Client: The target is a bacterial conjugal transfer protein: MNAVSKTLYIPLLGNVRTSKLCPALFYDPKALALEKDIPASLRNKKAPKYFYFAGAARYFTLDREVKKFIADHPQCNIINLGAGLDTTFYRIGSTTATFYELDLAPVIAKRRELLGEEENDVYIEGSFLDVVQWTEKVADKTKPTLMIASGLFYYFPKEQVSQFLRDMKGKFAHAELVFDCVNEKGMNISNKFVKKTGNLGAPMYFFIDDIKEYLREVDVNITLVEEYMLYRDAKRVVRKSGFYLASLIMYLSDKIKRVKIEHLRID

My starting design is a 70-residue minibinder: MEYILMYAALKTGGTFDDEIFKKLLNNPNVDKDTKLIAVILYAARKQAEIGDDDKVLKKVLKLVKKIYKQ

A model of the two together, with the target as the first chain:
Amino acid sequence: MNAVSKTLYIPLLGNVRTSKLCPALFYDPKALALEKDIPASLRNKKAPKYFYFAGAARYFTLDREVKKFIADHPQCNIINLGAGLDTTFYRIGSTTATFYELDLAPVIAKRRELLGEEENDVYIEGSFLDVVQWTEKVADKTKPTLMIASGLFYYFPKEQVSQFLRDMKGKFAHAELVFDCVNEKGMNISNKFVKKTGNLGAPMYFFIDDIKEYLREVDVNITLVEEYMLYRDAKRVVRKSGFYLASLIMYLSDKIKRVKIEHLRID
Amino acid sequence: MEYILMYAALKTGGTFDDEIFKKLLNNPNVDKDTKLIAVILYAARKQAEIGDDDKVLKKVLKLVKKIYKQ
């Protein structure tokens, strides 16, 4: 299994492990059912608990954004950019929203094999960067639309992400985007760690230190709805569950603004 | 981003070189926030390596106090 195939299962493994260790933070029966499908070369190894909880805390946070958007717009589109094997659709449960799972063809093929395809969970093959191609496959672009980019933009040059944002203008009557991003210092140190361990297959390029300055460089008509620290709410749950070290790590990360959630309006 | 760090940790069995931490923590020209990021990665690694969260927590608190005294 190459580095691309291995990265497909890493979020799933983290969600499985967190569901067992800290269900108060994150519990995903669908992810648990897929544990047997995770390659043994990954499933039989351990990583620090903090890394499992960090990935799950991101979904804990993003699931709340999805639920809030659906509560505000019951007949909406939810678009999972770089969907991988993400099971958000199943965690959200019964809804009148239409979900779109967007990823490259090999990933979508694997997703169909493992999860099938539900009536209101529509699979789209393509790069998120090919905006015209994938947006043409969204049935009703007049519906309020929330795009989620979970752990995605890090691996793309800043100009490609910037161009994606520009290309999204005018594609939907009402579009919002929620994504996580790292600051420059966080990116640089993380890249050094990855390089030192001999994992050269996934360098990170994209960071934001100042979201308002970045948006001015991209397009003045994209507005910031909200910016907040990744672990704002999750660290309390982790602490209450007895994981004091992980909670301290989350607190320090938030304190230095290492990883943030950015919520944008893109019309 | 934590997923790429998780993958690296899984690949190495949770072991990695302390030199990046030592260089960052001991360099007077490195800012406080960069040192705290190094402490975050140190804490995560030691959690897996030692397996005693309380012991690691005490070490991390000492490192944070040292950083803020600088």
């Amino acid at each position: 299994m190459n580095a691309v195939s291995k990265t497909l299962y890493i979020p799933l493994l983290g969600n499985v492990r967190t569901s067992k260790l800290c269900p108060a933070l994150f519990y995903d029966p669908k992810a648990l059912a897929l544990e047997k499908d995770i390659p043994a070369s990954l499933r039989n190894k351990k990583a620090p608990k903090y890394f499992y909880f960090a990935g799950a805390a991101r979904y804990f946070t993003l699931d709340r954004e999805v639920k809030k958007f659906i509560a505000d717009h019951p007949q909406c589109n939810i678009i999972n950019l770089g969907a991988g094997l993400d099971t958000t659709f199943y965690r959200i449960g019964s809804t009148t929203a239409t979900f779109y799972e967007l990823d490259l063809a090999p990933v979508i093929a694997k997703r169909r094999e493992l999860l099938g395809e539900e009536e209101n969970d529509v699979y789209i093959e393509g790069s998120f960067l090919d905006v015209v191609q994938w947006t043409e496959k969204v049935a009703d672009k007049t519906k309020p639309t929330l795009m989620i980019a979970s752990g995605l933009f890090y691996y793309f040059p800043k100009e490609q992400v910037s161009q994606f944002l520009r290309d999204m203008k005018g594609k939907f009557a009402h579009a919002e985007l929620v994504f996580d991003c790292v600051n420059e210092k966080g990116m640089n140190i993380s890249n050094k760690f990855v390089k030192k361990t001999g994992n050269l297959g996934a360098p990170m390029y994209f960071f934001i230190d100042d979201i308002k300055e970045y948006l001015r460089e991209v397009d003045v008509n994209i507005t910031l709805v909200e910016e907040y620290m990744l672990y704002r709410d999750a660290k309390r749950v982790v602490r209450k569950s007895g994981f004091y070290l992980a909670s301290l790590i989350m607190y320090l990360s938030d304190k230095i603004k290492r990883v943030k959630i950015e919520h944008l309006r893109i019309d | 981003m934590e997923y790429i760090l998780m993958y690296a940790a899984l690949k190495t069995g949770g072991t990695f070189d302390d030199e990046i931490f030592k260089k960052l923590l001991n360099n007077p020209n490195v800012d406080k926030d960069t040192k705290l990021i190094a402490v975050i990665l140190y804490a995560a690694r030691k959690q897996a390596e030692i397996g005693d969260d309380d012991k690691v927590l005490k070490k991390v608190l000492k490192l944070v106090k040292k950083i803020y005294k600088q």

What does the site look like?

Consultant: It is largely helical, with hydrophobic patches among basic residues. Binder helix 1 lies against the target's Ile10, Phe51 and Val194, helix 2 against Ile189, helix 3 against Tyr50, Phe193 and Ile249, and helix 4 against Leu245 and Leu248. All structures and binding effects here are computed predictions, not experimental findings.

Client: The first trial combines Y3V, I40N and Q47Y. On the target, position 3 starts out touching Ile10, Pro11, Gly55 and Arg58, position 40 touches Ile249, Leu252 and Ser253, and position 47 hydrogen-bonds to the Lys49 and Tyr50 backbone. What's the effect on binding?

Consultant: Negative, and the predicted loss is large. Binder Tyr47 still hydrogen-bonds to target Lys49, but the valine loses a hydrogen bond to target Gly55 and the asparagine hardly makes contact. Thinner packing probably contributes.

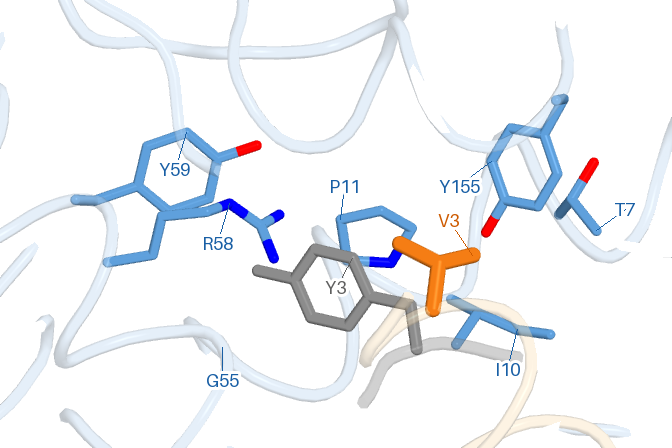
Y3V is shown near target Ile10, Pro11 and Gly55, with the old side chain gray, the new one orange and target residues blue. Each close-up shows one of several predicted models, with close polar atoms joined by dashes; only those that persist from model to model count as bonds in the text.

Client: Binder Ala8 touches target Thr197, Thr34 touches target Ile189, and Asp53 forms a salt bridge with target Lys49. Could A8L, T34R and D53V give a tighter hold?

Consultant: No, a looser hold is predicted. The leucine adds target Val194 and Leu200, but the bridge disappears and the arginine sits near the target's positive Lys185. The electrostatic costs may outweigh the added packing.

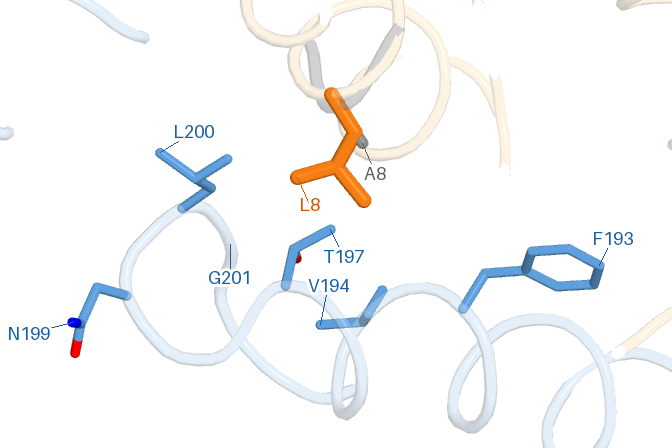
A8L is shown near target Val194, Thr197 and Leu200.

Client: Binder Glu2 hydrogen-bonds to target Tyr50 and pairs with Arg258, while binder Tyr68 grazes target Lys255. I'm worried E2N with Y68F might wreck binding. Should I be?

Consultant: Yes, binding is predicted to worsen. The asparagine trades both interactions for a hydrogen bond to target Tyr231. The phenylalanine settles against target Lys255, apparently without compensating.

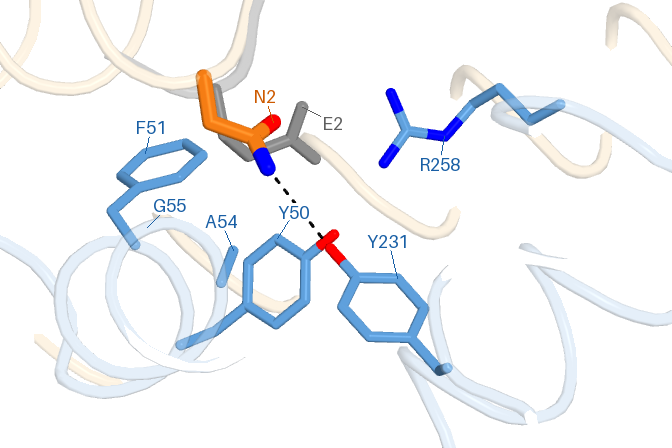
E2N is shown near target Tyr50, Tyr231 and Arg258.

Client: Binder Leu10 lies along target Lys45 to Ala47, Asp31 pairs with target Lys185, and Leu57 touches target Leu245 and Leu248. Does the L10K, D31Q, L57F variant bind more tightly than the parent sequence?

Consultant: No; predicted binding is far weaker. The phenylalanine adds target Tyr244, but the glutamine reduces a salt bridge to a hydrogen bond. The new lysine scarcely engages, perhaps repelled by the target's lysines.

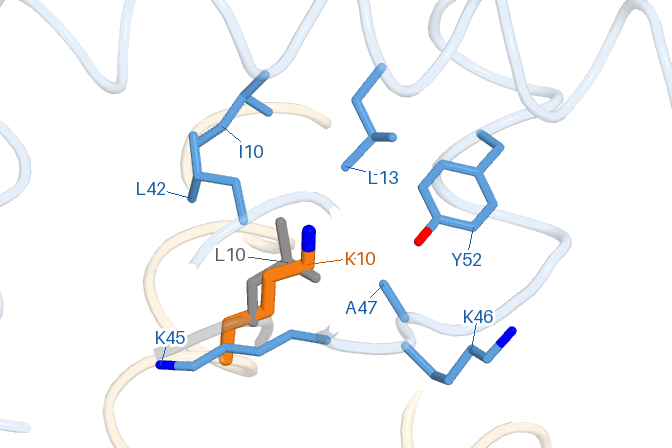
L10K is shown near target Lys45, Lys46 and Ala47.

Client: In helix 3, binder Ile40 rests on the target's Ile249 patch, and Leu41 on target Phe193. What do I40E and L41R do?

Consultant: Negative, by prediction. The glutamate bonds with target Ser253 and Arg258, but the new arginine also approaches that positive Arg258. This largely hydrophobic stretch probably accommodates charges poorly.

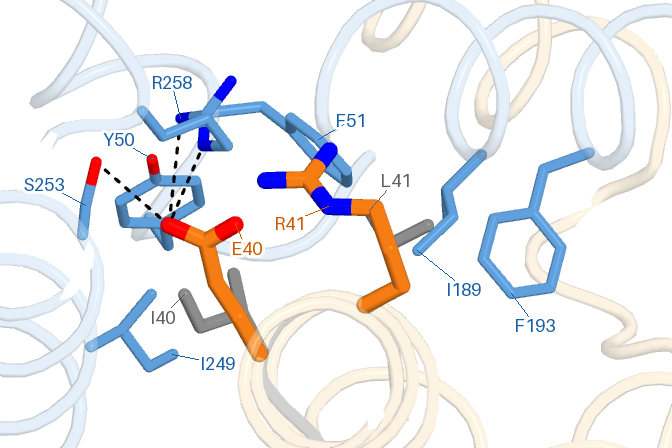
I40E and L41R are shown near target Phe193, Ser253 and Arg258.

Client: Binder Tyr3 hydrogen-bonds to the target's Gly55 backbone, Ala43 touches target Ile249, and Tyr68 skims target Lys255. Could Y3W, A43L and Y68R tighten the hold?

Consultant: No, the modelled hold is much looser. Tryptophan keeps most of the tyrosine's packing but loses its hydrogen bond, and neither other residue finds a stable contact. The larger side chains at 3 and 43 may fit poorly.

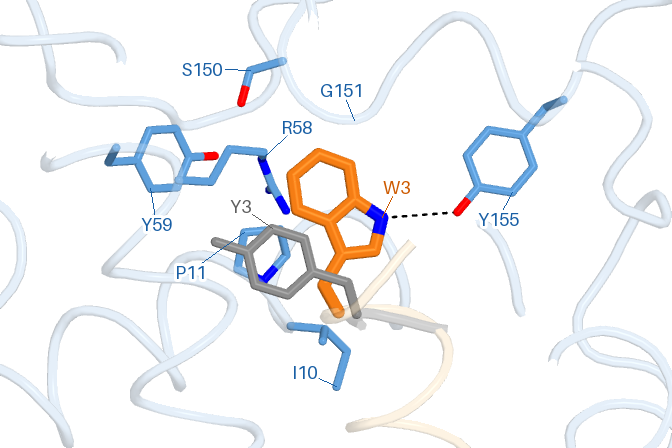
Y3W is shown near target Ile10, Pro11 and Arg58.

Client: Binder Tyr7 touches target Lys6, Ile10 and Asn199, binder Phe16 meets target Phe193, and Gln47 bonds to the target backbone. Should I worry about Y7T, F16W and Q47L?

Consultant: Yes, binding is predicted to worsen greatly. Tryptophan keeps target Phe193, but threonine reaches only target Leu200, and leucine's side chain cannot hydrogen-bond. Either loss could matter.

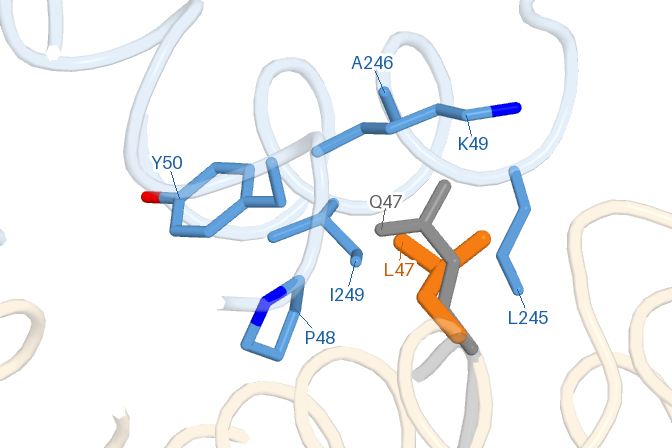
Q47L is shown near target Pro48, Lys49 and Leu245.

Client: Binder Ile37 sits among target Lys185, Ile189, Ile256 and Arg258, while binder Val60 and Leu61 touch target Leu248. Does the I37F, V60A, L61N variant bind more tightly?

Consultant: No; computed binding is far weaker. The variant cannot be placed reliably, so its contacts offer no explanation.

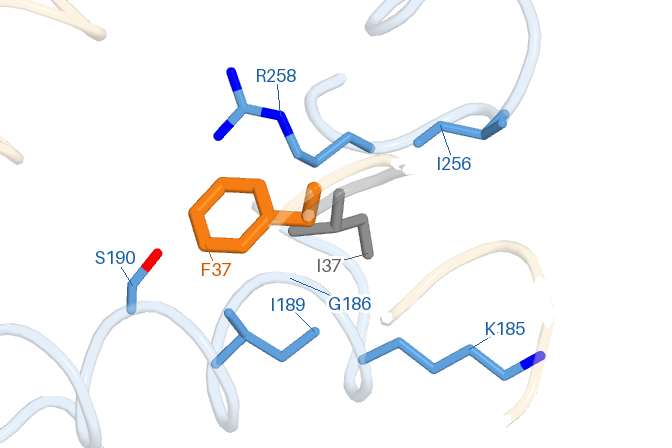
I37F is shown near target Ile189 and Ile256, with the variant laid onto the earlier design's pose.

Client: Binder Arg45 only brushes target Pro48, and Val56 touches target Leu245. What's the effect of R45F with V56M?

Consultant: Positive, with a large predicted gain, so this becomes the parent sequence. The phenylalanine meets target Phe51, Phe193 and Thr197, while methionine keeps the valine's partner. Replacing a charge with a ring between two aromatic residues is the likelier cause, though neither substitution is tested alone.

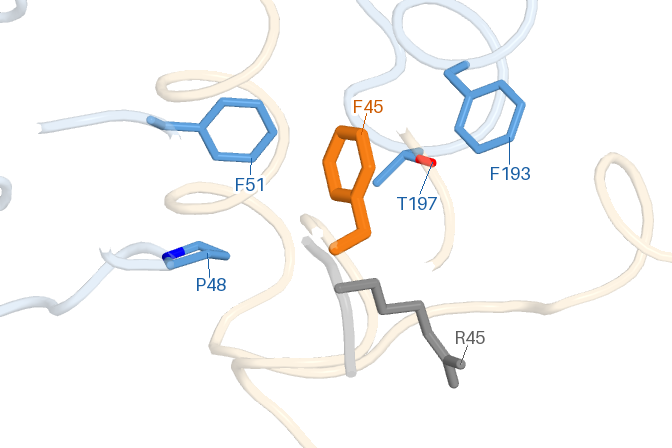
R45F is shown near target Phe51, Phe193 and Thr197.

Client: Binder Asp31 pairs with target Lys185, and Ala44 lies against target Tyr50 and Phe51. Could D31A and A44Q give a tighter hold?

Consultant: No, a much looser one is expected. The salt bridge goes, and glutamine puts a longer, polar side chain against the same rings. Crowding there might explain why binder Glu2 also loses its hydrogen bond to target Tyr50.

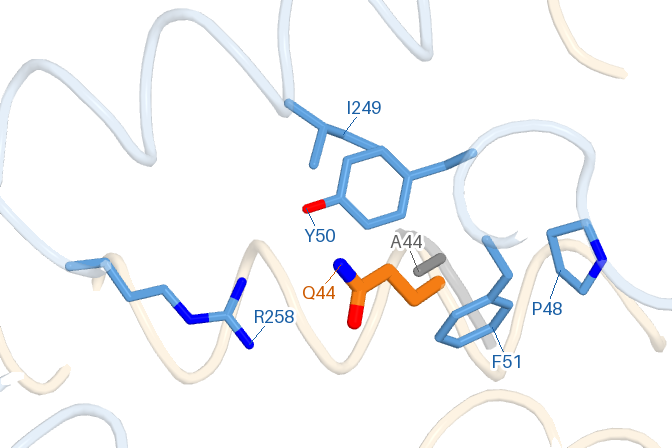
A44Q is shown near target Tyr50 and Phe51.

Client: Binder Asp33 touches target Ile256, Leu41 touches target Ile189, Ser190 and Phe193, and binder Val60 meets target Leu248. Are D33W, L41V and V60T cause for worry?

Consultant: Yes, predicted binding declines. Tryptophan and threonine keep the old partners, but the shorter valine retains only target Phe193. Lost reach, plus a hydroxyl against a target leucine, may account for it.

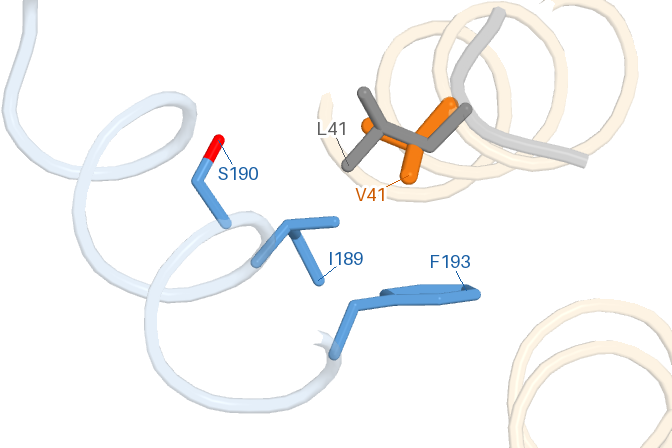
L41V is shown near target Ile189, Ser190 and Phe193.

Client: Binder Glu2 bonds with target Tyr50 and Arg258, while binder Leu41 and Ala44 cover target Phe193, Tyr50 and Phe51 between them. Does the E2Y, L41S, A44W variant bind more tightly than the parent sequence?

Consultant: No; modelled binding is much weaker. The binder shifts, the tyrosine moves to target Tyr155, and serine has no lasting contact. Tryptophan stays on the alanine's partners, where its bulk may help displace a binder already missing a salt bridge.

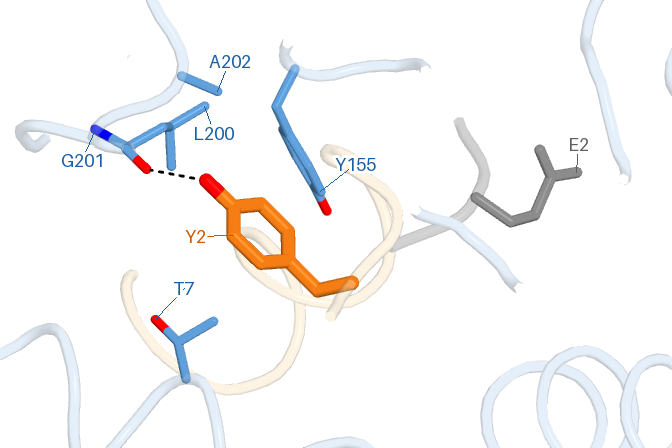
E2Y is shown near target Tyr155, with the old binder laid onto the new pose.

Client: Binder Ala9 touches target Phe51, and Asp33 touches target Ile256. What's the effect of A9F and D33V?

Consultant: Neutral, as predicted, so the parent sequence stays. The phenylalanine meets target Ala47 and Pro48 instead, and valine adds target Lys185. Gains and losses elsewhere may cancel.

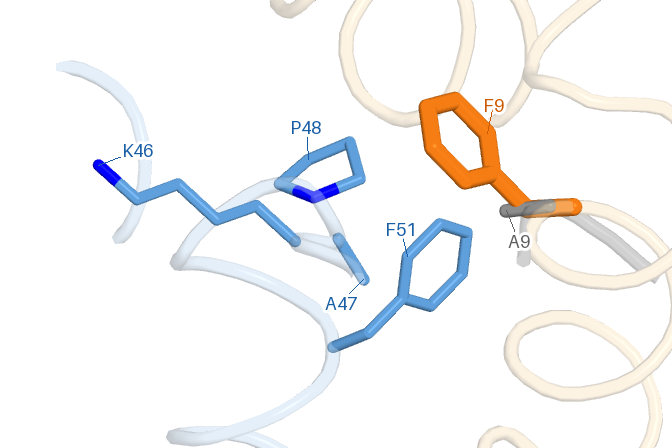
A9F is shown near target Ala47, Pro48 and Phe51.

Client: Binder Leu5 touches target Phe51 and Val194, while binder Phe16 and Ile20 share target Phe193. Could L5W, F16I and I20W strengthen the hold?

Consultant: No, it is predicted to loosen. Both latter positions keep target Phe193, and binder Trp5 hydrogen-bonds to target Ser190. However, binder Ile4 and Tyr7 lose contacts, suggesting that added bulk disturbs helix 1.

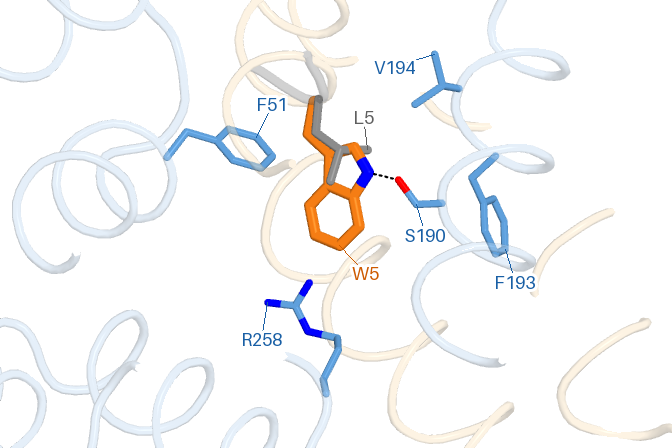
L5W is shown near target Phe51, Ser190 and Val194.

Client: Binder Ile20 touches target Phe193 and Lys196. Binder Gln47 now rests on target Pro48 and Leu245, and binder Met56 on that same leucine. Should I fear that I20L, Q47E and M56V will wreck binding?

Consultant: No, they are predicted to enhance it, and all three enter the parent sequence. The glutamate makes a salt bridge and a backbone hydrogen bond with target Lys49, leucine touches target Lys192 and Phe193, and valine keeps target Leu245. The charge pairing plausibly helps, but this trial doesn't isolate it.

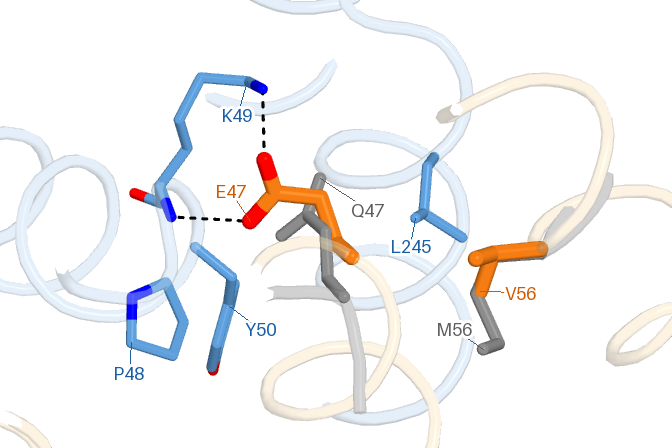
Q47E and M56V are shown near target Lys49 and Leu245.

Client: Binder Glu2 still bonds with target Tyr50 and Arg258, and binder Ile4 touches target Tyr155, Ala202 and Met204. Does E2D with I4L bind more tightly?

Consultant: No, predicted binding is essentially unchanged, and neither is kept. Aspartate preserves the hydrogen bond and salt bridge, while leucine loses only target Ala202. The chemistry that matters seems to survive.

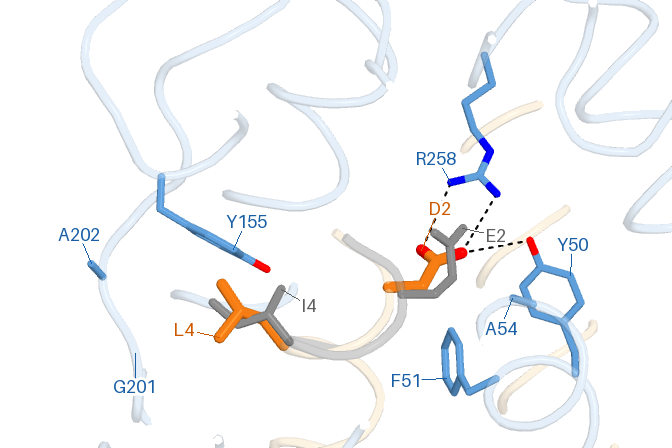
E2D and I4L are shown near target Tyr50, Tyr155 and Arg258.

Client: Binder Tyr7 spans target Lys6, Ile10, Leu42 and Leu200, and binder Ala43 touches target Ile249. What's the effect of Y7L and A43Y?

Consultant: Negative, according to the prediction. Leucine keeps only target Ile10, and the new tyrosine makes just glancing contact. Reduced packing at both positions is the likely reason.

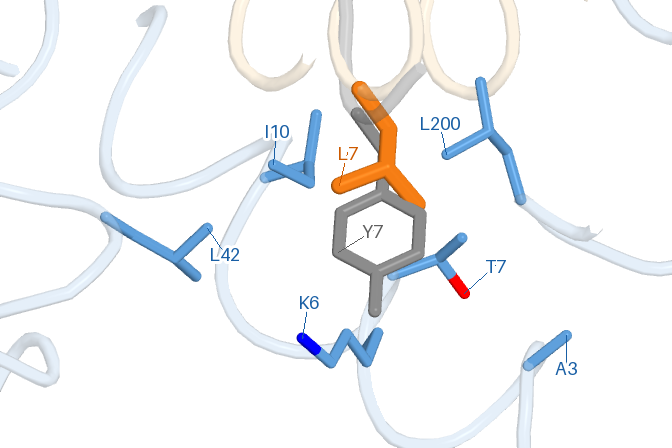
Y7L is shown near target Lys6, Ile10, Leu42 and Leu200.

Client: Which design ranks best overall?

Consultant: The one carrying I20L, R45F and Q47E, with position 56 back to valine: MEYILMYAALKTGGTFDDELFKKLLNNPNVDKDTKLIAVILYAAFKEAEIGDDDKVLKKVLKLVKKIYKQ

It is predicted to bind far better than the start, and its interface is modelled with confidence.

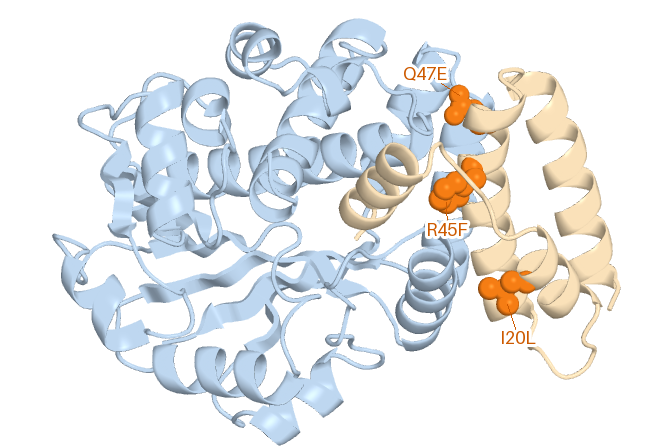
The final complex is shown with the target pale blue, the binder pale orange and side chains that differ from the start as orange spheres.

Client: So what does this target want from a binder?

Consultant: The predictions favor a hydrophobic face bordered by acids, though grouped substitutions make each position's preference an inference. In the binder, that means phenylalanine at 45 against target Phe51, tyrosines at 3 and 7 around target Ile10, and aliphatic residues at 5, 10, 37, 40 and 41 and along helix 4. Acids suit binder positions 2, facing target Arg258, 31, facing target Lys185, and 47 and 53, facing target Lys49.

The predictions also favor keeping binder positions 43 and 44 small, while 4, 9 and 33 appear to tolerate some change. They argue against positive charges beside the target's lysines and arginines, polar residues on its hydrophobic patches, and giving up a salt bridge for extra packing.